Substitutions in a minibinder against a MarR family regulator

The surface this binder covers is a patchwork of helix, strand and loop, with hydrophobic side chains lying among acidic ones and exposed backbone. It belongs to a MarR family transcriptional regulator from Burkholderiaceae, which the 94-residue binder meets with its first two helices. All structures and binding effects here are computed, not measured.

Target sequence: MSLYHENFVWPLDMPGLKKLVLCYVAREARLQSSEAELTIREIAFRCGVSDSAVRTYLKELEQDGHITRLVGPGKTVVYRVNLGEAACSA

Starting binder: SSSEEMMLTMRIYSEIQRFFNELKREAKEKGDKELLERVHEVRRIFNEAVSEQVAKGKHFKSEKALDELKKAISERIKNGKSPEEVAELVKKLM

Computed backbone of the complex, before any changes:
Amino acid sequence: MSLYHENFVWPLDMPGLKKLVLCYVAREARLQSSEAELTIREIAFRCGVSDSAVRTYLKELEQDGHITRLVGPGKTVVYRVNLGEAACSA
Amino acid sequence: SSSEEMMLTMRIYSEIQRFFNELKREAKEKGDKELLERVHEVRRIFNEAVSEQVAKGKHFKSEKALDELKKAISERIKNGKSPEEVAELVKKLM
Repeated sequence: MSLYHENFVWPLDMPGLKKLVLCYVAREARLQSSEAELTIREIAFRCGVSDSAVRTYLKELEQDGHITRLVGPGKTVVYRVNLGEAACSA
Repeated sequence: SSSEEMMLTMRIYSEIQRFFNELKREAKEKGDKELLERVHEVRRIFNEAVSEQVAKGKHFKSEKALDELKKAISERIKNGKSPEEVAELVKKLM
């Protein structure tokens, strides 16, 4: 869990629900890799938004360079968060 | 202090994201798809460069970085110049 990821999201100028999605992805990202393995259904459930809205927000976040979509093991989707990856400091 | 530099970095980063939003809006209003693609490309390069520096514990040291970054970003997007120079500027300023 990296507070560094979230700290860079909060001051961003973007719609509240899109920001919430980015905050959740950033919170779930692993500290060392900045990668989060998440499904659309999981994000939608946690953020209280529709699957369709999540897909739209994730596309926009990727287009604006806030996340990078990667292919994980099997058919899973992995999101790398651009910003806030620093090794956990003491 | 390292805490003050982190706060400055977060502020500059958010202000540059607002600047990218303005450039994106302008490109869409003109219907200029090539300009819009350049905005997205330069934005990705900037975001990744800052992320790499923050991962190394580096931060912006001066508010002057904001104006320097805005000028370089605008020049690369509007004039179609090499976007990689934005990453080099980020490394220089951090």

Each round modifies the parent, meaning the best design so far. Residues belong to the binder unless assigned to the target.

1. Isoleucine in place of Met10, phenylalanine in place of Tyr13, arginine in place of Glu48 and alanine in place of Arg76 appear to compromise predicted binding. In the parent, Met10 rests on target Asn7 and Phe8, and Tyr13 on target Leu12 and Leu83. The variant cannot be placed reliably, so the cause stays open.

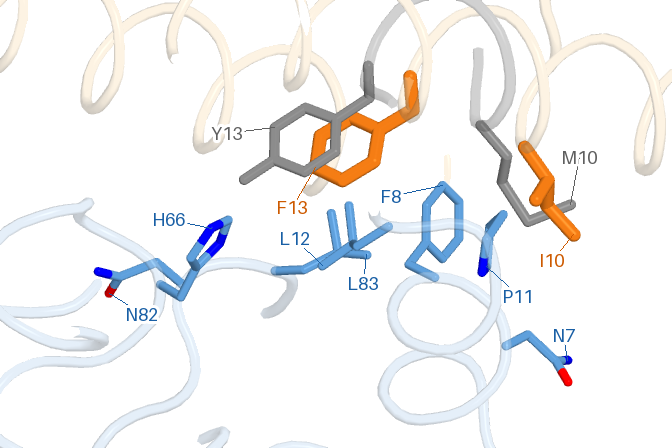
Positions 10 and 13, with old side chains gray, the new isoleucine and phenylalanine orange, and target residues, including Phe8, Leu12 and Leu83, blue. These views use one predicted model apiece and draw its polar contacts as dashes; only those that persist from model to model count as bonds in the text.

2. When introduced into this binder, arginine in place of Met6 and isoleucine in place of Met10 improve predicted binding. Position 6 still touches target Tyr4, and position 10 target Asn7 and Phe8, so the contacts don't explain the gain. This becomes the parent.

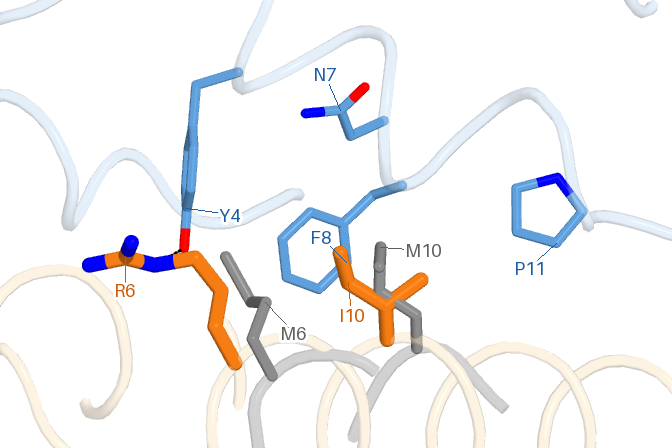
Arginine at 6 and isoleucine at 10, with target Tyr4, Asn7 and Phe8.

3. The mutant with isoleucine in place of Tyr13 and serine in place of Gln17 is predicted to be strongly affinity-reducing. Tyr13 covers target Phe8, Leu12 and Leu83, while Gln17 meets target Leu12 and His66. Smaller side chains may leave this largely hydrophobic patch underfilled, though no dependable complex emerges.

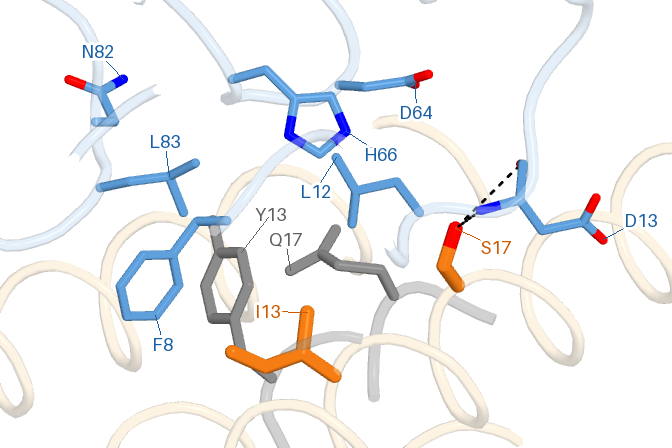
Isoleucine at 13 and serine at 17, with target Leu12, His66 and Leu83.

4. Against the target, serine in place of Gln17, threonine in place of Asn47, asparagine in place of Ser51 and leucine in place of Lys56 make for a much worse predicted binder. The parent hydrogen-bonds to target backbone, through Asn47 at target Asp64 and Gly65 and through Ser51 at target Asn82. Such bonds need precise reach, which may be why the variant finds no clear position.

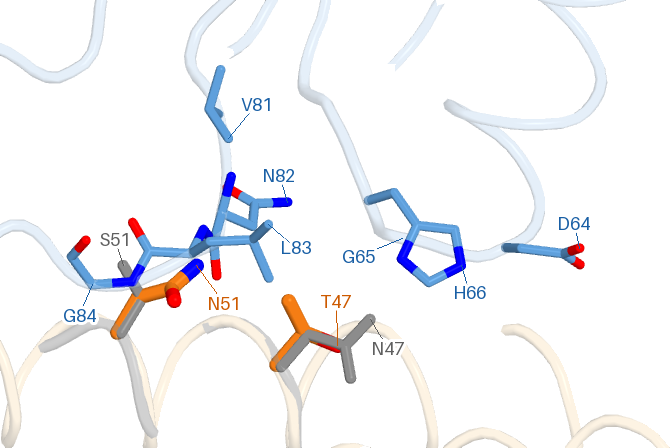
Threonine at 47 and asparagine at 51, overlaid on the parent's pose near target Asp64, Gly65 and Asn82.

5. A quick look at isoleucine in place of Ser14, phenylalanine in place of Arg18, threonine in place of Ser51 and serine in place of Val54: they seem to hurt predicted binding badly. Phenylalanine cannot keep Arg18's salt bridge to target Asp13, and serine is more polar than the valine lying against target Tyr4 and Phe8. With the docking uncertain, either explanation is tentative.

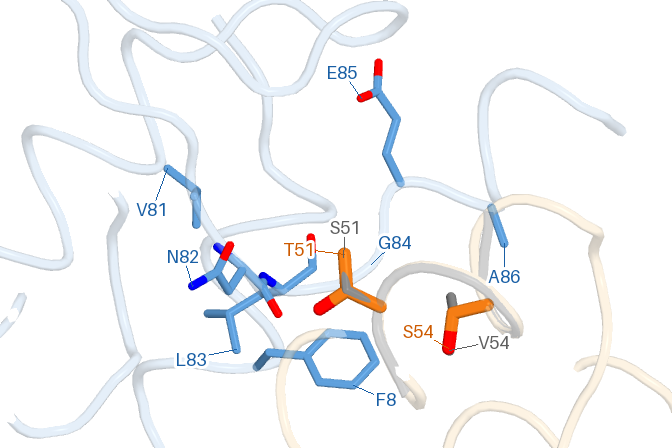
Threonine at 51 and serine at 54, overlaid on the parent's pose near target Phe8, Asn82 and Glu85.

6. Methionine in place of Ile10, tyrosine in place of Ser14, asparagine in place of Gln17 and leucine in place of Glu48 appear to boost predicted binding. Where serine touched only target Pro11, Tyr14 also covers target Leu12 and hydrogen-bonds to the backbone of target Phe8. Met10 reaches target Leu83 and Leu48 meets target Asn82, while Asn17 largely withdraws. Elsewhere, Arg6 moves from target Tyr4 to target Glu85, and Arg18 loses its salt bridge. All four substitutions carry forward.

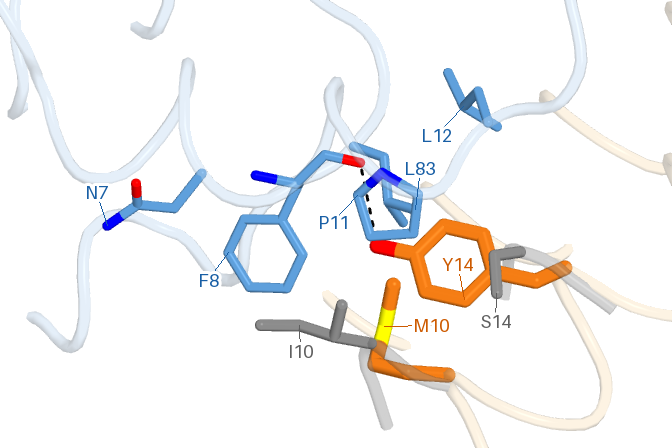
Methionine at 10 and tyrosine at 14, with target Phe8, Pro11, Leu12 and Leu83.

7. In this new parent, tyrosine in place of Met10, isoleucine in place of Tyr13, alanine in place of Asn47 and aspartate in place of Ser51 severely impair modelled binding. No convincing arrangement is found. Plausibly, the packing of Met10 and Tyr13 around target Leu83 is disturbed, and alanine cannot replace Asn47's bond to the backbone of target Asp64.

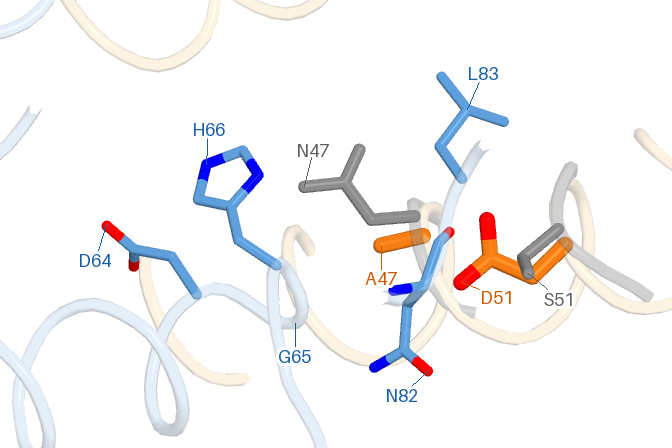
Alanine at 47 and aspartate at 51, overlaid on the parent's pose near target Asp64 and Asn82.

8. Isoleucine in place of Met10 with arginine in place of His40 is computed to be strongly affinity-reducing. Ile10 keeps target Phe8 but loses target Leu83, and Arg40 stays against target Gln63 without histidine's hydrogen bond to target Asp64. Isoleucine was part of the gain in round 2, so any cost it carries probably depends on its neighbours.

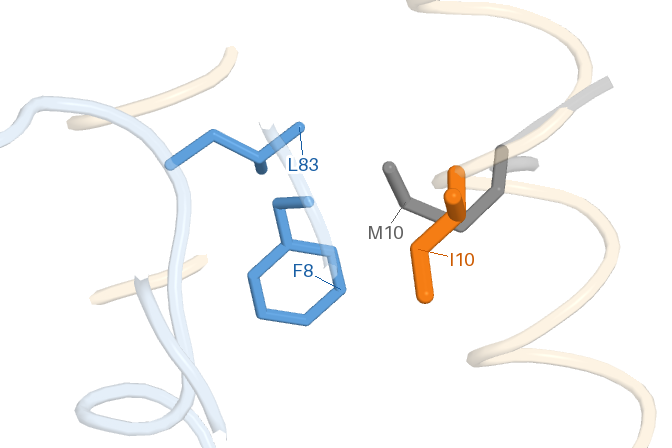
Isoleucine at 10, with target Phe8 and Leu83.

9. Serine in place of Tyr14, lysine in place of His40, lysine in place of Arg44 and arginine in place of Leu48 make for a far worse predicted binder. Its placement is unresolved. Losing the ring over target Pro11 and Leu12 may contribute, as may changing two side chains that lie along target Gln63 and Asp64.

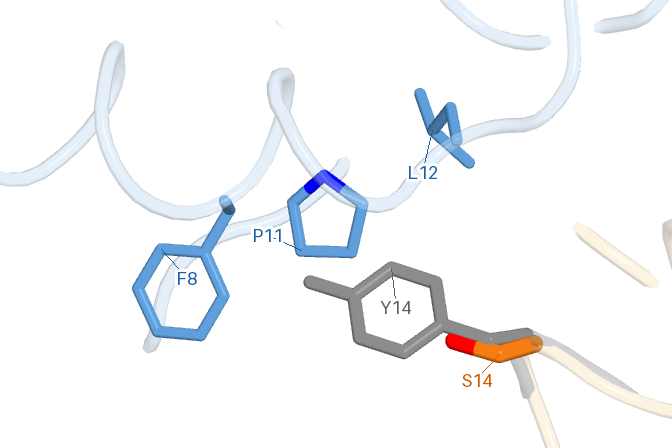
Serine at 14, overlaid on the parent's pose near target Phe8, Pro11 and Leu12.

10. Next, asparagine in place of Arg18, tyrosine in place of Asn21, leucine in place of His40 and tyrosine in place of His59: these seem to hurt predicted binding greatly. In the parent, Asn21 hydrogen-bonds to both the backbone and side chain of target Asp13, and His40 to target Asp64. Greasier residues probably suit these acidic spots poorly, but there is no trustworthy structure to check.

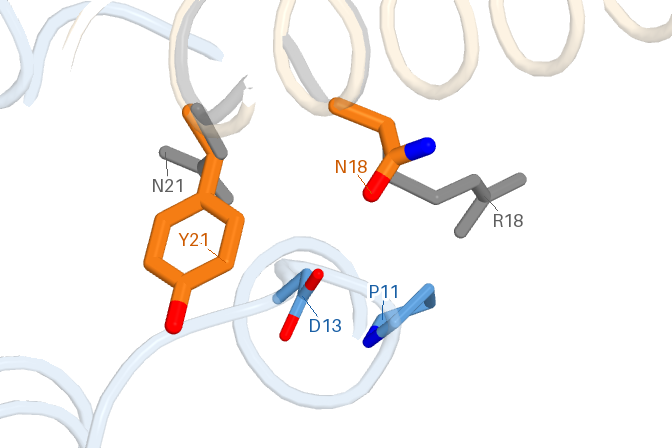
Asparagine at 18 and tyrosine at 21, overlaid on the parent's pose near target Pro11 and Asp13.

11. Tyrosine in place of Arg6 and methionine in place of Leu48 appear to compromise predicted binding. Tyr6 trades the salt bridge with target Glu85 for contact with target Phe8, and Met48 only grazes target Thr68 and Asn82. The new aromatic contact apparently fails to cover the losses.

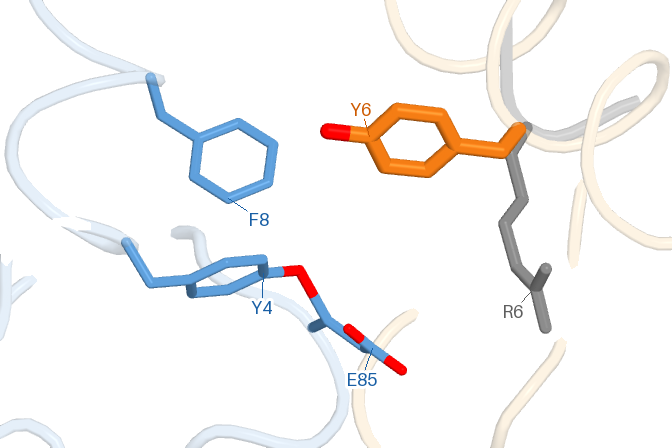
Tyrosine at 6, with target Tyr4, Phe8 and Glu85.

12. When introduced together, lysine in place of Arg6 and threonine in place of Arg44 sharply impair predicted binding. Lysine makes no lasting contact with target Glu85, suggesting that arginine's reach and forked tip matter beyond charge. Thr44 bonds to the backbone of target Gln63 but gives up arginine's broader contact along target Gln63 to Gly65.

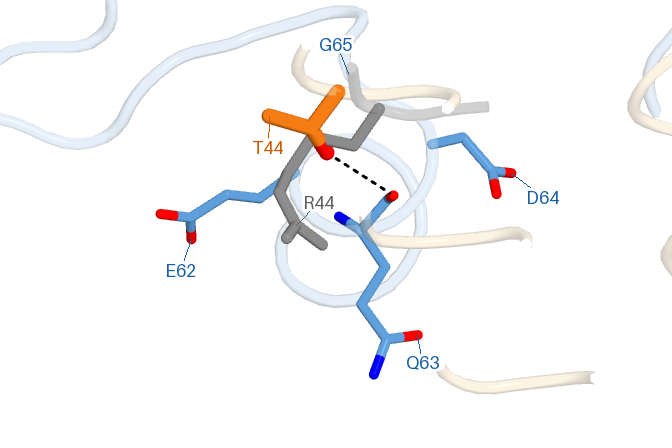
Threonine at 44, with target Gln63, Asp64 and Gly65.

13. The mutant with serine in place of Tyr14 and serine in place of Ala87 is predicted to be strongly affinity-reducing. Ser14 bonds to the backbone of target Pro11 but reaches neither Phe8 nor Leu12 on the target. Position 87 makes no steady target contact, so the missing ring is the likelier cause.

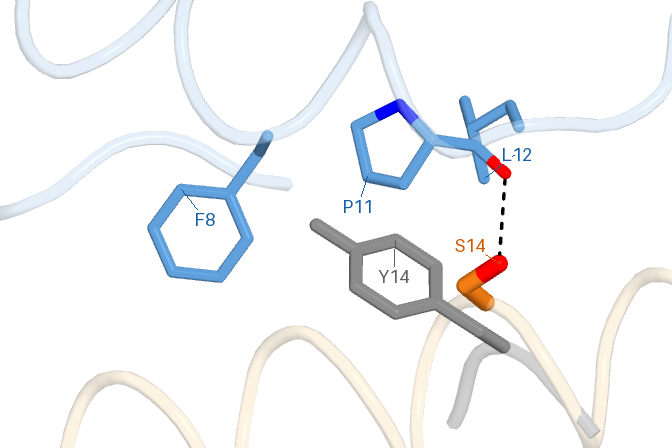
Serine at 14, with target Phe8, Pro11 and Leu12.

14. Against the target, glycine in place of Arg6, lysine in place of Tyr13, phenylalanine in place of His40 and alanine in place of Arg44 make for a much worse modelled binder, with no settled binding mode. Partners for target Glu85 and Asp64 disappear, and a charge replaces the ring beside target Leu83. Glycine may also loosen the first helix.

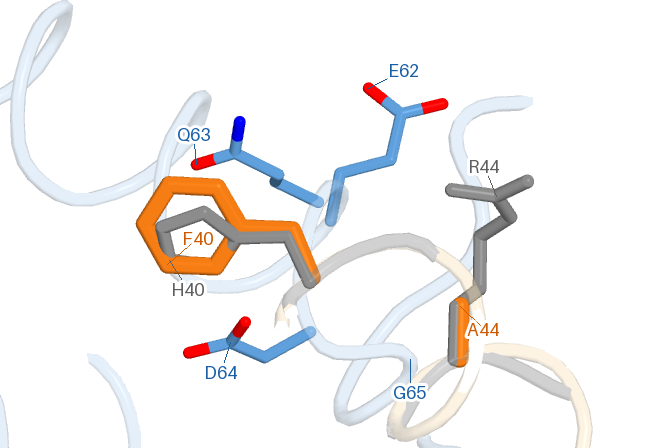
Phenylalanine at 40 and alanine at 44, overlaid on the parent's pose near target Gln63 and Asp64.

15. A quick look at serine in place of Tyr14 and asparagine in place of His59: they seem to hurt predicted binding badly. Ser14 again retreats to target Pro11, while position 59 has no steady target contact before or after. Repeating round 13's result with a different companion strengthens the case for tyrosine.

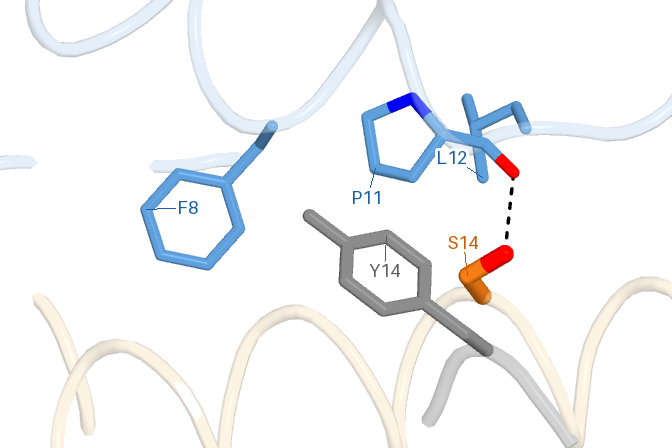
Serine replacing Tyr14, beside target Phe8, Pro11 and Leu12.

16. Glutamine in place of Arg6, asparagine in place of Tyr13, methionine in place of Arg43 and glutamine in place of Asn47 appear to compromise predicted binding severely. The complex is poorly defined. Neutral residues cannot keep the arginines' salt bridges to target Glu85 and Asp64, and asparagine presumably covers target Leu83 less well than tyrosine.

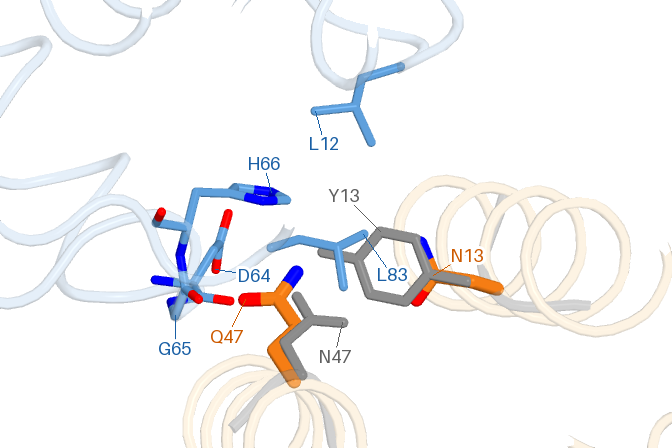
Asparagine at 13 and glutamine at 47, overlaid on the parent's pose near target Asp64, His66 and Leu83.

17. When introduced into this binder, alanine in place of Glu22, lysine in place of Ile45, glutamate in place of Leu48 and serine in place of Val54 greatly improve predicted binding. Glu48 exchanges packing against target Asn82 for a hydrogen bond to target Thr68. Where valine merely touched target Glu85, Ser54 hydrogen-bonds to it and to the backbone of target Ala86. Tyr13 also gains bonds to target His66 and the backbone of target Asn82, while positions 22 and 45 stay off the interface. The polar network plausibly explains the gain, though Ser54 also featured in round 5's loss, in different company. All four carry forward.

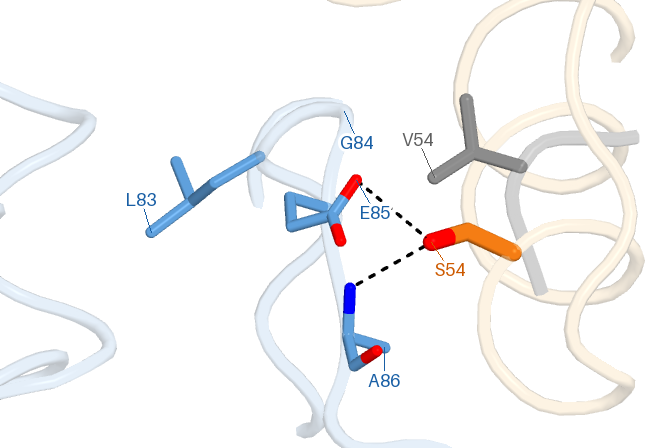
Serine at 54, with target Glu85 and Ala86.

18. The mutant with histidine in place of Thr9, threonine in place of Met10, tyrosine in place of Asn47 and tyrosine in place of Ala55 is computed to be strongly affinity-reducing. Thr10 loses methionine's contacts with target Phe8, Gly84 and Glu85. Tyr47 lies across target Asp64 to His66 without asparagine's backbone bond, and Tyr13 lets go of target Leu12 and His66. New contacts from His9 to target Glu85 and Tyr55 to target Gln32 apparently cannot compensate.

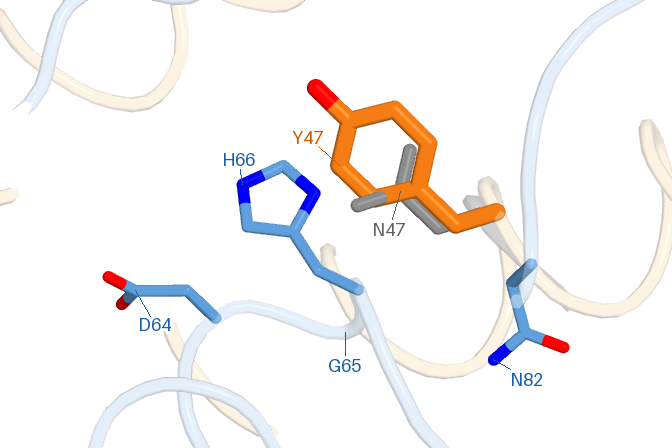
Tyrosine at 47, with target Asp64, Gly65 and His66.

The best design comes from round 17 and is predicted to bind far better than the start. It differs by Arg6, Tyr14, Asn17, Ala22, Lys45 and Ser54, with Met10 and Glu48 restored.

Final binder: SSSEERMLTMRIYYEINRFFNALKREAKEKGDKELLERVHEVRRKFNEAVSEQSAKGKHFKSEKALDELKKAISERIKNGKSPEEVAELVKKLM

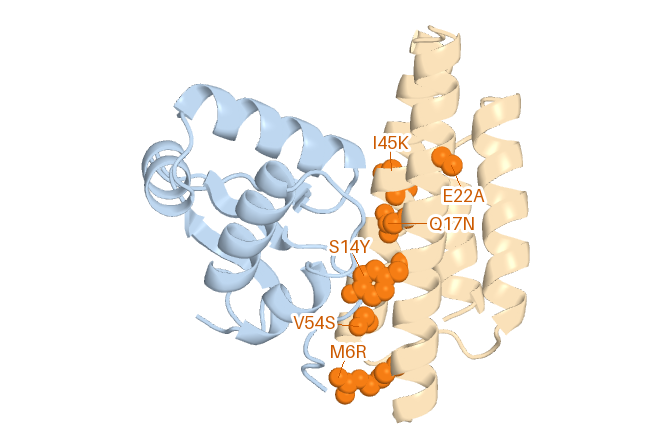
The final complex, with the target pale blue, the binder pale orange and side chains that differ from the start as orange spheres.

On the first helix, the predictions favor a long, flexible methionine at 10 and tyrosines at 13 and 14, which together cover target Phe8, Pro11, Leu12 and Leu83 while the tyrosines add hydrogen bonds. Around that patch they favor polar partners: Arg6 and Ser54 for target Glu85, Glu48 for target Thr68, a small Ser51 against target Asn82, and His40, Arg43, Arg44 and Asn47 along target Glu62 to Gly65. They disfavor shrinking either tyrosine, replacing Asn47, or removing arginines from the acidic edges, even for lysine. Every round changes several residues, so each preference is an inference, with tyrosine at 14 the most directly supported.